Engineer: The target is a YdhG-like domain-containing protein from unclassified Microbacteriaceae, possibly just one domain of it: MAAPFLDAEDYLAHQSTDQANALRTLMDAIGESFPELEVTLAWNVPHFRQGKDYVAGLSAAKDWVSFSPWSKKVMGALRDRLAGYSTTENLIRIGLDHSIDTALFIDLVAARLDEIASDSGL

My starting antibody Fv, with heavy (HC) and light (LC) chains each numbered sequentially, is: VH: EVQLEESGPELVKPGASVKISCKASGYDSTLKAMNWLRQKPGQGLEWIGWVNPYKSRYNEKFKDKATLTADTSSSIVYMHLSSLTSDDNAVYFCTRYRFFLNTRYWGEGTLLTVSS VL: DILMTQTPLSLPVSLGDQASISCRSSQSIVDSNGNTLLEWYLQKPGQSPTLLIYKVSNRASGVPDRFSGSGSGTDFTLKISRVEAEDLGVYYCFQSREPPLTFGAGTKLEVK

The two are predicted to dock like this:
Amino acid sequence: MAAPFLDAEDYLAHQSTDQANALRTLMDAIGESFPELEVTLAWNVPHFRQGKDYVAGLSAAKDWVSFSPWSKKVMGALRDRLAGYSTTENLIRIGLDHSIDTALFIDLVAARLDEIASDSGL
Amino acid sequence: EVQLEESGPELVKPGASVKISCKASGYDSTLKAMNWLRQKPGQGLEWIGWVNPYKSRYNEKFKDKATLTADTSSSIVYMHLSSLTSDDNAVYFCTRYRFFLNTRYWGEGTLLTVSS
Amino acid sequence: DILMTQTPLSLPVSLGDQASISCRSSQSIVDSNGNTLLEWYLQKPGQSPTLLIYKVSNRASGVPDRFSGSGSGTDFTLKISRVEAEDLGVYYCFQSREPPLTFGAGTKLEVK
């Protein structure tokens, strides 16, 4: 297991060029769409947070990058748009090409934010 | 790179409403947050709020003055300003942030003049 | 709301002088990663603001090295080592740590 990274930039600096480019593409899209989300490390990988709530988690694997909207319900709600991806109940594996459908991942984050707002009891 | 094109200058009567637009082009930014700022003549900059296709956030000062909307199909965001008075005379800028580049792109500004 | 206080509001200089502009935030603008979200802008007449410095001390691309930013805690400084004619205009400090995003009142750098 790698030593703790300092922050998301440090995490990305320790990945291959292709892994880092894929993660930066996703993280730029999310961060620029939702400017109030904060990026921190949790379990030594990048996470977008709204206060104490996890909104999205991202990590590098050897042959892909992983994205999680931190919600099985959100995964289910956008299931038809995930048909071309390898998924678990809460993870999406994204191949290391540079053609990433960022609109899909922005929609996943938006859905997770709506879920958080509903679950907070107003 | 992103280019932000604002609508042209507006001259309006007191009490009217106006809708100012900001179109993003170049690198795809249709789902990104767009900030709006106001600068009254000879004064500093004030943040009005930001909008994307899903959410908006307003400076409380402007919540009853401005309404921000986004059109994903055209990559245009709008700011509707209501009940205009001479206090609304200003240049209005749209701007968007680049997350890892730590920089912002700015529109050229839209001059709004409310006749007295 | 985070208040950003700039001093001075007007700074007359001779070309070639050093200029120093102060900015103070009413509370911490440090994020959870330890980054201080403080920016400096220059606005020339009739133009949009142009980014000079981000995260206290990092020069934006294309900004001459005569511009430097420093600071700690809630106190920040922009320095221009040798003022040139193209440096004249209004300087703003700005925080992006939390909404509402807020600017200082501006410092007009002008020839005396």

Where is the site?

Analyst: It spans helices around target E32 and D107, a loop holding P35 and E36, and a strand through E38. Every structure and binding verdict here is computed, not measured.

Engineer: HC N52 hydrogen-bonds to target S33's backbone. HC Y54 lies against F34, I106 and A110 and bonds to D107. Would ordering N52D+Y54K give me a better predicted binder?

Analyst: No, a far worse one, with no reliable placement. Losing the ring while adding an acid near this acidic surface may be too much.

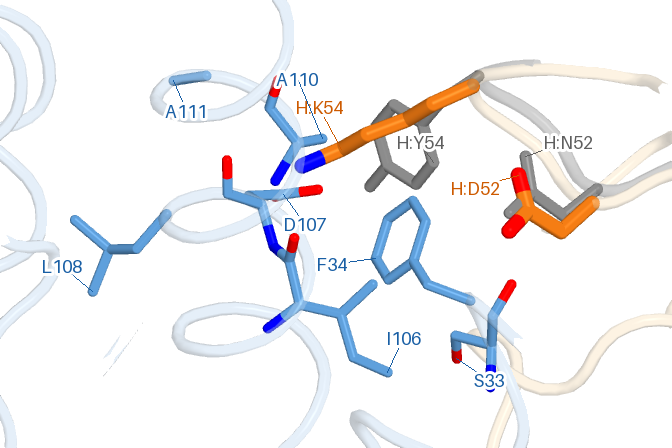
HC N52D+Y54K overlaid on the baseline pose near S33, F34 and D107, with old side chains gray, new ones orange and target residues blue. Each close-up shows one of several predicted models, with close polar atoms joined by dashes; the description keeps to bonds found in a majority of the models.

Engineer: HC K32 touches target A29, E32 and S33. HC A33 bonds backbone to backbone with E32 and touches S33 and P35. Does K32Y+A33R show enhanced predicted affinity?

Analyst: No, greatly diminished, and its position is uncertain. With the backbones so close, arginine may not fit.

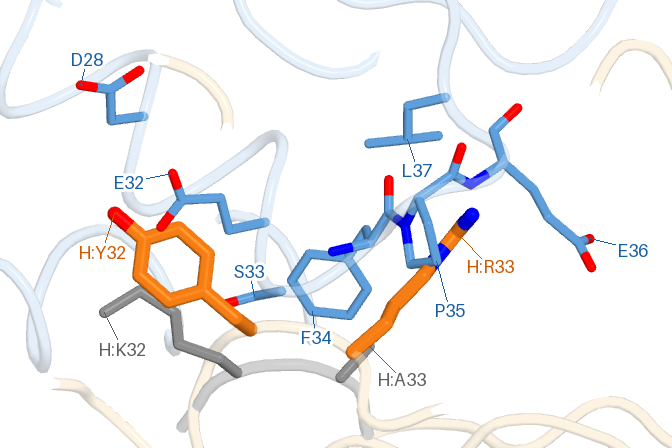
HC K32Y+A33R overlaid on the baseline pose near E32, S33 and P35.

Engineer: HC R96 forms a salt bridge with target E32, and N52 holds S33. If I introduce HC N52L+R96N, does predicted binding go down?

Analyst: Yes, steeply, leaving no dependable pose. Leucine's side chain cannot hydrogen-bond and asparagine is uncharged, so either could be responsible.

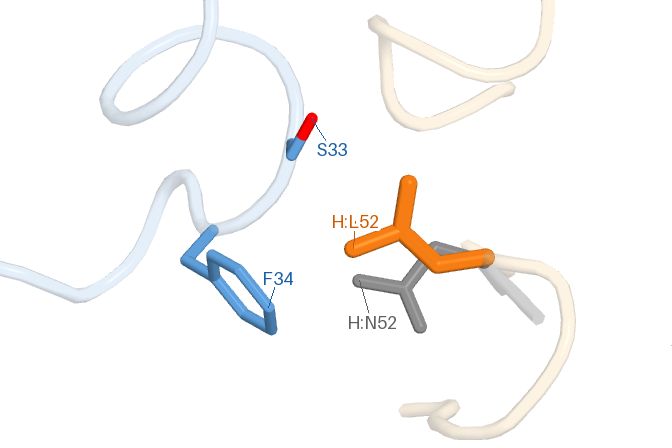
HC N52L overlaid on the baseline pose near S33 and F34.

Engineer: HC R98 also bridges to target E32, while Y54 covers the F34 patch. Would HC Y54K+R98H be a better predicted binder?

Analyst: No, a worse one. K54 pairs with D107 but leaves F34 and I106, and H98 only hydrogen-bonds to E32. The new charge pairing apparently cannot cover the losses.

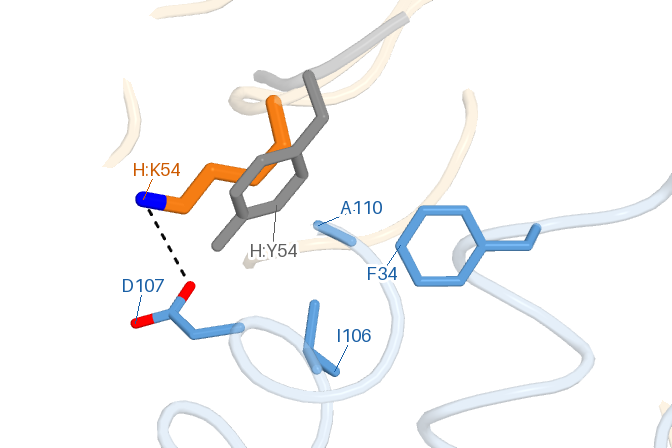
HC Y54K beside F34, I106, D107 and A110.

Engineer: Does HC N52I+R98N, replacing those partners of target S33 and E32, enhance predicted affinity?

Analyst: No, it is greatly diminished, with no trustworthy arrangement. Again a hydrogen-bonding group and a charge go together, so the cause is unresolved.

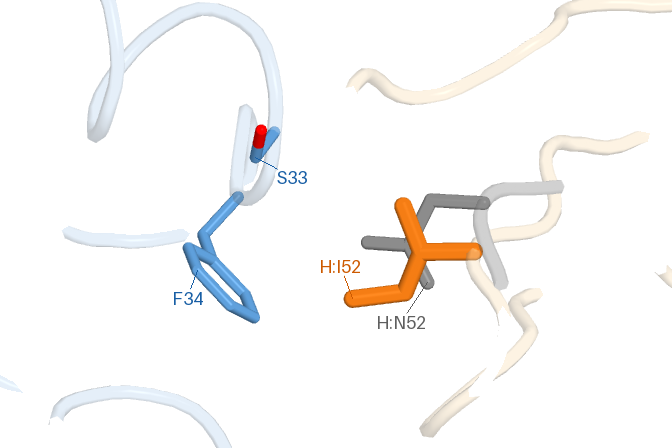
HC N52I beside S33 and F34.

Engineer: HC P53 has no steady contact. HC F100 touches target E9, L12, R24, M27 and D28. With P53K+F100L, does predicted binding go down?

Analyst: No, it goes up, making this the baseline. K53 grazes D107, and L100 keeps R24 and D28, including a backbone bond to D28. HC F99 gains M27, and K32 bridges to E32 as R96 lets go. Perhaps the smaller leucine lets the loop settle, though lysine may contribute.

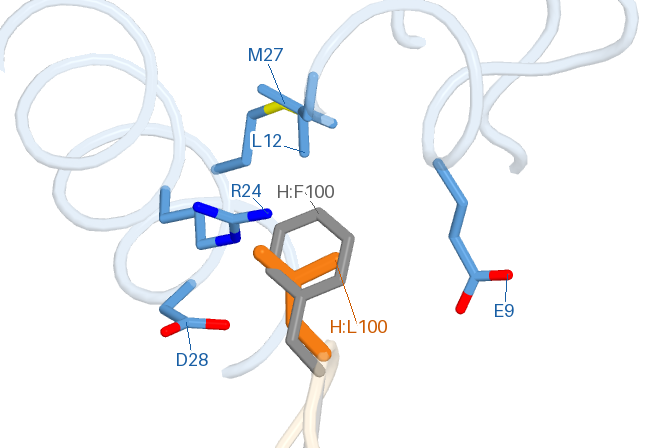
HC F100L beside E9, L12, R24, M27 and D28.

Engineer: Besides that K32 bridge, HC K55 pairs with target D114 and touches F34 and L113. Would HC K32Y+K55F give me a better predicted binder?

Analyst: Yes, and both carry forward. Y32 rests against E32 and I106, F55 keeps F34 and L113, and R96 regains E32. Rings plausibly suit this hydrophobic patch better than lysines. The earlier K32Y+A33R result now points toward the arginine.

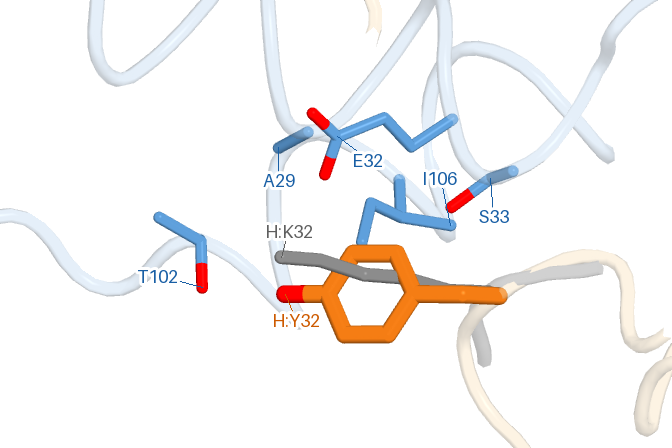
HC K32Y beside E32, S33 and I106.

Engineer: HC R98 now bridges to target D28 and E32, and L100 meets R24 and D28. Does R98P+L100R show enhanced predicted affinity?

Analyst: No, greatly diminished. P98 hardly reaches E32. R100 pairs with E9 and D28 but sits near positively charged R24, and F99 loses M27 and F48. Repulsion and a distorted loop are both plausible.

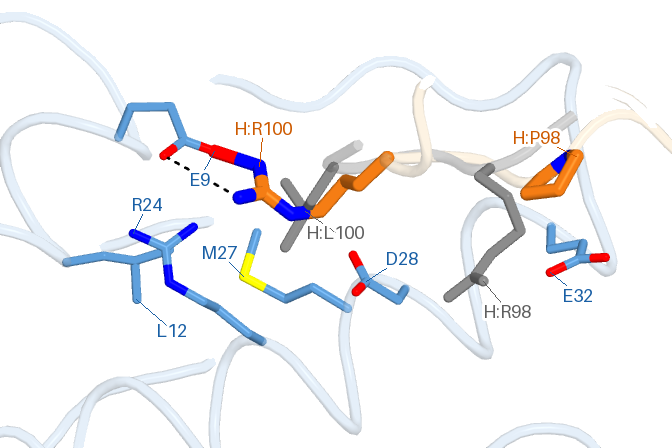
HC R98P+L100R beside E9, R24, D28 and E32.

Engineer: HC L31 touches target A103 and bonds through its backbone to S33. HC W50 covers P35 and bonds to E36. If I introduce L31W+W50K, does predicted binding drop?

Analyst: Yes, sharply, and the placement becomes unreliable. Tryptophan may crowd the helix, while lysine offers P35 no flat face.

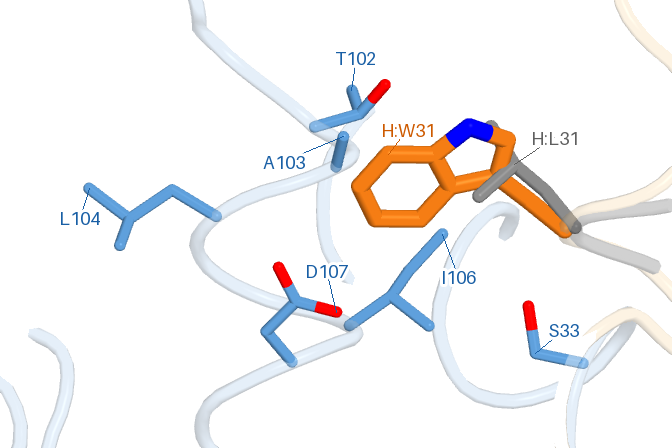
HC L31W overlaid on the baseline pose near S33, A103 and I106.

Engineer: Would HC L31N+R96N, changing the partners of target A103 and E32, be a better predicted binder?

Analyst: No, far worse. N31 keeps the backbone bond but loses A103, and N96 makes no steady contact. Both losses may matter.

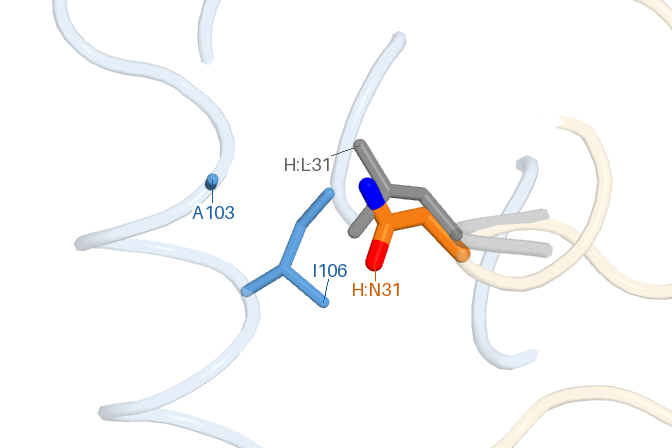
HC L31N beside A103 and I106.

Engineer: LC N33 bonds to target V39's backbone, and LC R97 bridges to E38. Does N33R+R97F enhance predicted affinity?

Analyst: No, it is much diminished. R33 keeps the bond and adds contact with V39 and T40, while F97 has no steady partner. The lost salt bridge is the likelier cause.

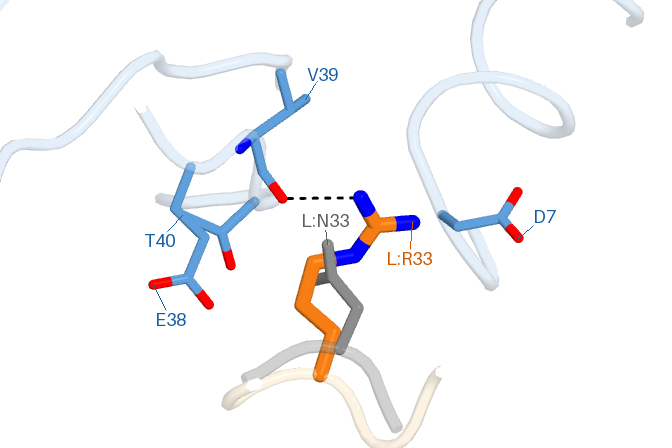
LC N33R beside E38, V39 and T40.

Engineer: LC S32 hydrogen-bonds to target E38, next to N33's hold on V39. With LC S32A+N33K, does predicted binding go down?

Analyst: Yes, it drops. A32 only brushes E38, and K33 turns to D7. Losing both hydrogen bonds probably loosens the grip on this strand.

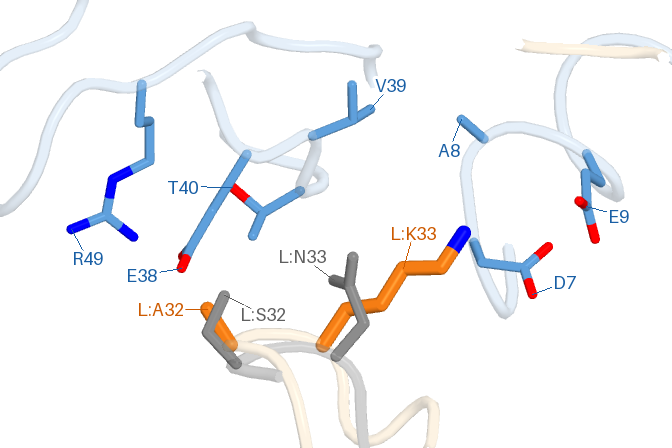
LC S32A+N33K beside D7, E38 and V39.

Engineer: HC A33 sits against target E32 and P35, and HC R57 bridges to E36. Would ordering A33T+R57L give me a better predicted binder?

Analyst: No, a far worse one. T33 adds bonds to the E32 and S33 backbones, but L57 scarcely meets E36, and W50 loses its bond there. Leaving that acid without these polar partners probably outweighs the gain.

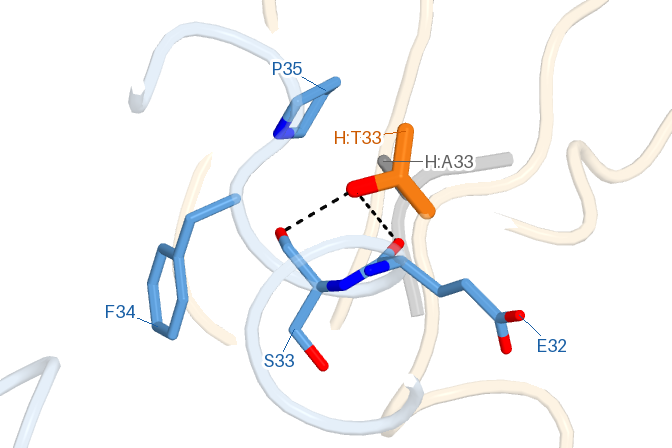
HC A33T beside E32, S33 and P35.

Engineer: HC Y54 still spans target F34, I106, D107 and A110, while HC Y97 only skims E32. Does Y54H+Y97V show enhanced predicted affinity?

Analyst: No, comparable, so the baseline stays. H54 keeps A110 and the D107 bond, and V97 still skims E32. F55 spreads onto A110 and D114, perhaps compensating for the smaller ring.

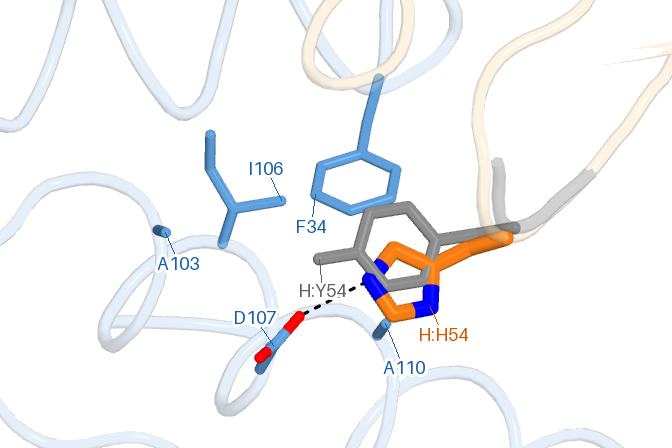
HC Y54H beside F34, I106, D107 and A110.

Engineer: Neither HC L101 nor LC S96 has a steady target contact. If I introduce HC L101K + LC S96F, does predicted binding go down?

Analyst: No, it goes up, and both join the baseline. K101 bridges to target D28, a plausible source of the gain. F96 has no steady partner, so contacts cannot explain any part it plays.

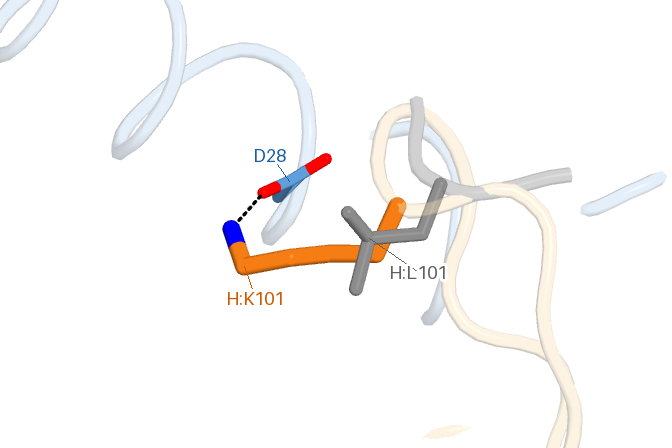
HC L101K beside D28.

Engineer: HC N52 still holds target S33, and LC R97 holds E38. Would HC N52H + LC R97F be a better predicted binder?

Analyst: No, far worse. H52 keeps the bond and presses against S33 and F34, while HC Y54 loses F34, suggesting crowding. F97 again gives up the salt bridge, which could also explain it.

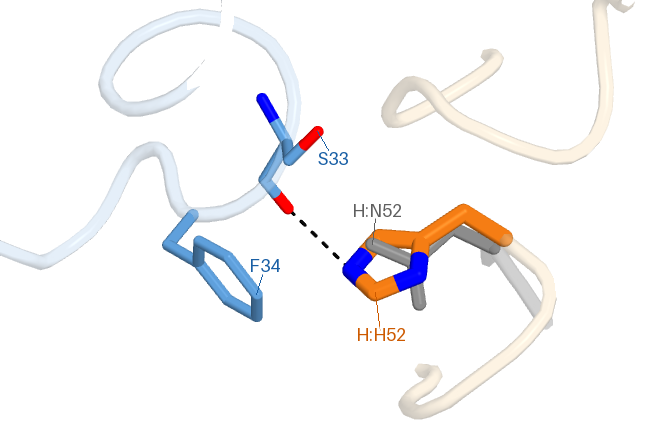
HC N52H beside S33 and F34.

Engineer: Which design comes out best?

Analyst: The one with HC K32Y+P53K+K55F+F100L+L101K and LC S96F. It is predicted to bind far better than the start, with a confidently modelled interface where HC K53 now bridges to target D107: VH: EVQLEESGPELVKPGASVKISCKASGYDSTLYAMNWLRQKPGQGLEWIGWVNKYFSRYNEKFKDKATLTADTSSSIVYMHLSSLTSDDNAVYFCTRYRFLKNTRYWGEGTLLTVSS VL: DILMTQTPLSLPVSLGDQASISCRSSQSIVDSNGNTLLEWYLQKPGQSPTLLIYKVSNRASGVPDRFSGSGSGTDFTLKISRVEAEDLGVYYCFQFREPPLTFGAGTKLEVK

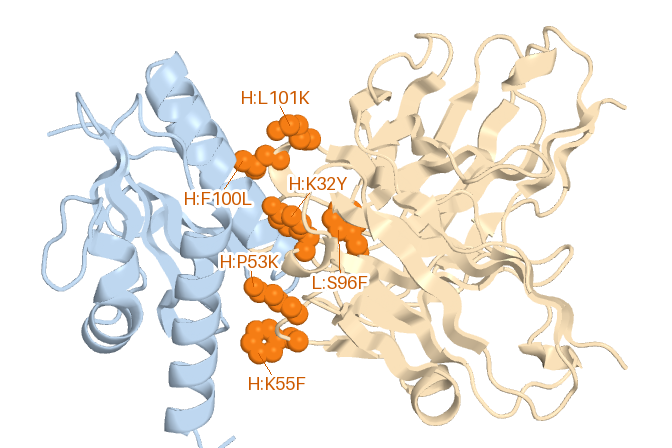
The final complex, with the target pale blue, the binder pale orange and side chains that differ from the start as orange spheres.

Engineer: What does this target want from a binder?

Analyst: The predictions favor positive charges facing its acids: HC R96 and R98 at E32, K101 at D28, R57 at E36, K53 at D107, and LC R97 at E38. They favor rings at HC 32, 54 and 55 over the F34, I106 and L113 patch, with histidine tolerated at 54. HC W50 covers P35, F99 reaches M27, V39 and F48, and leucine suits HC 31 and 100. Small residues fit the close approaches: HC A33 and N52 along the target backbone, and LC S32 and N33 at the strand.

Mutations come in pairs here, so individual credit remains an inference. Still, the predictions argue against bulk at HC 33, replacing HC N52, a positive charge near target R24, and stripping the arginines that face E32, E36 and E38.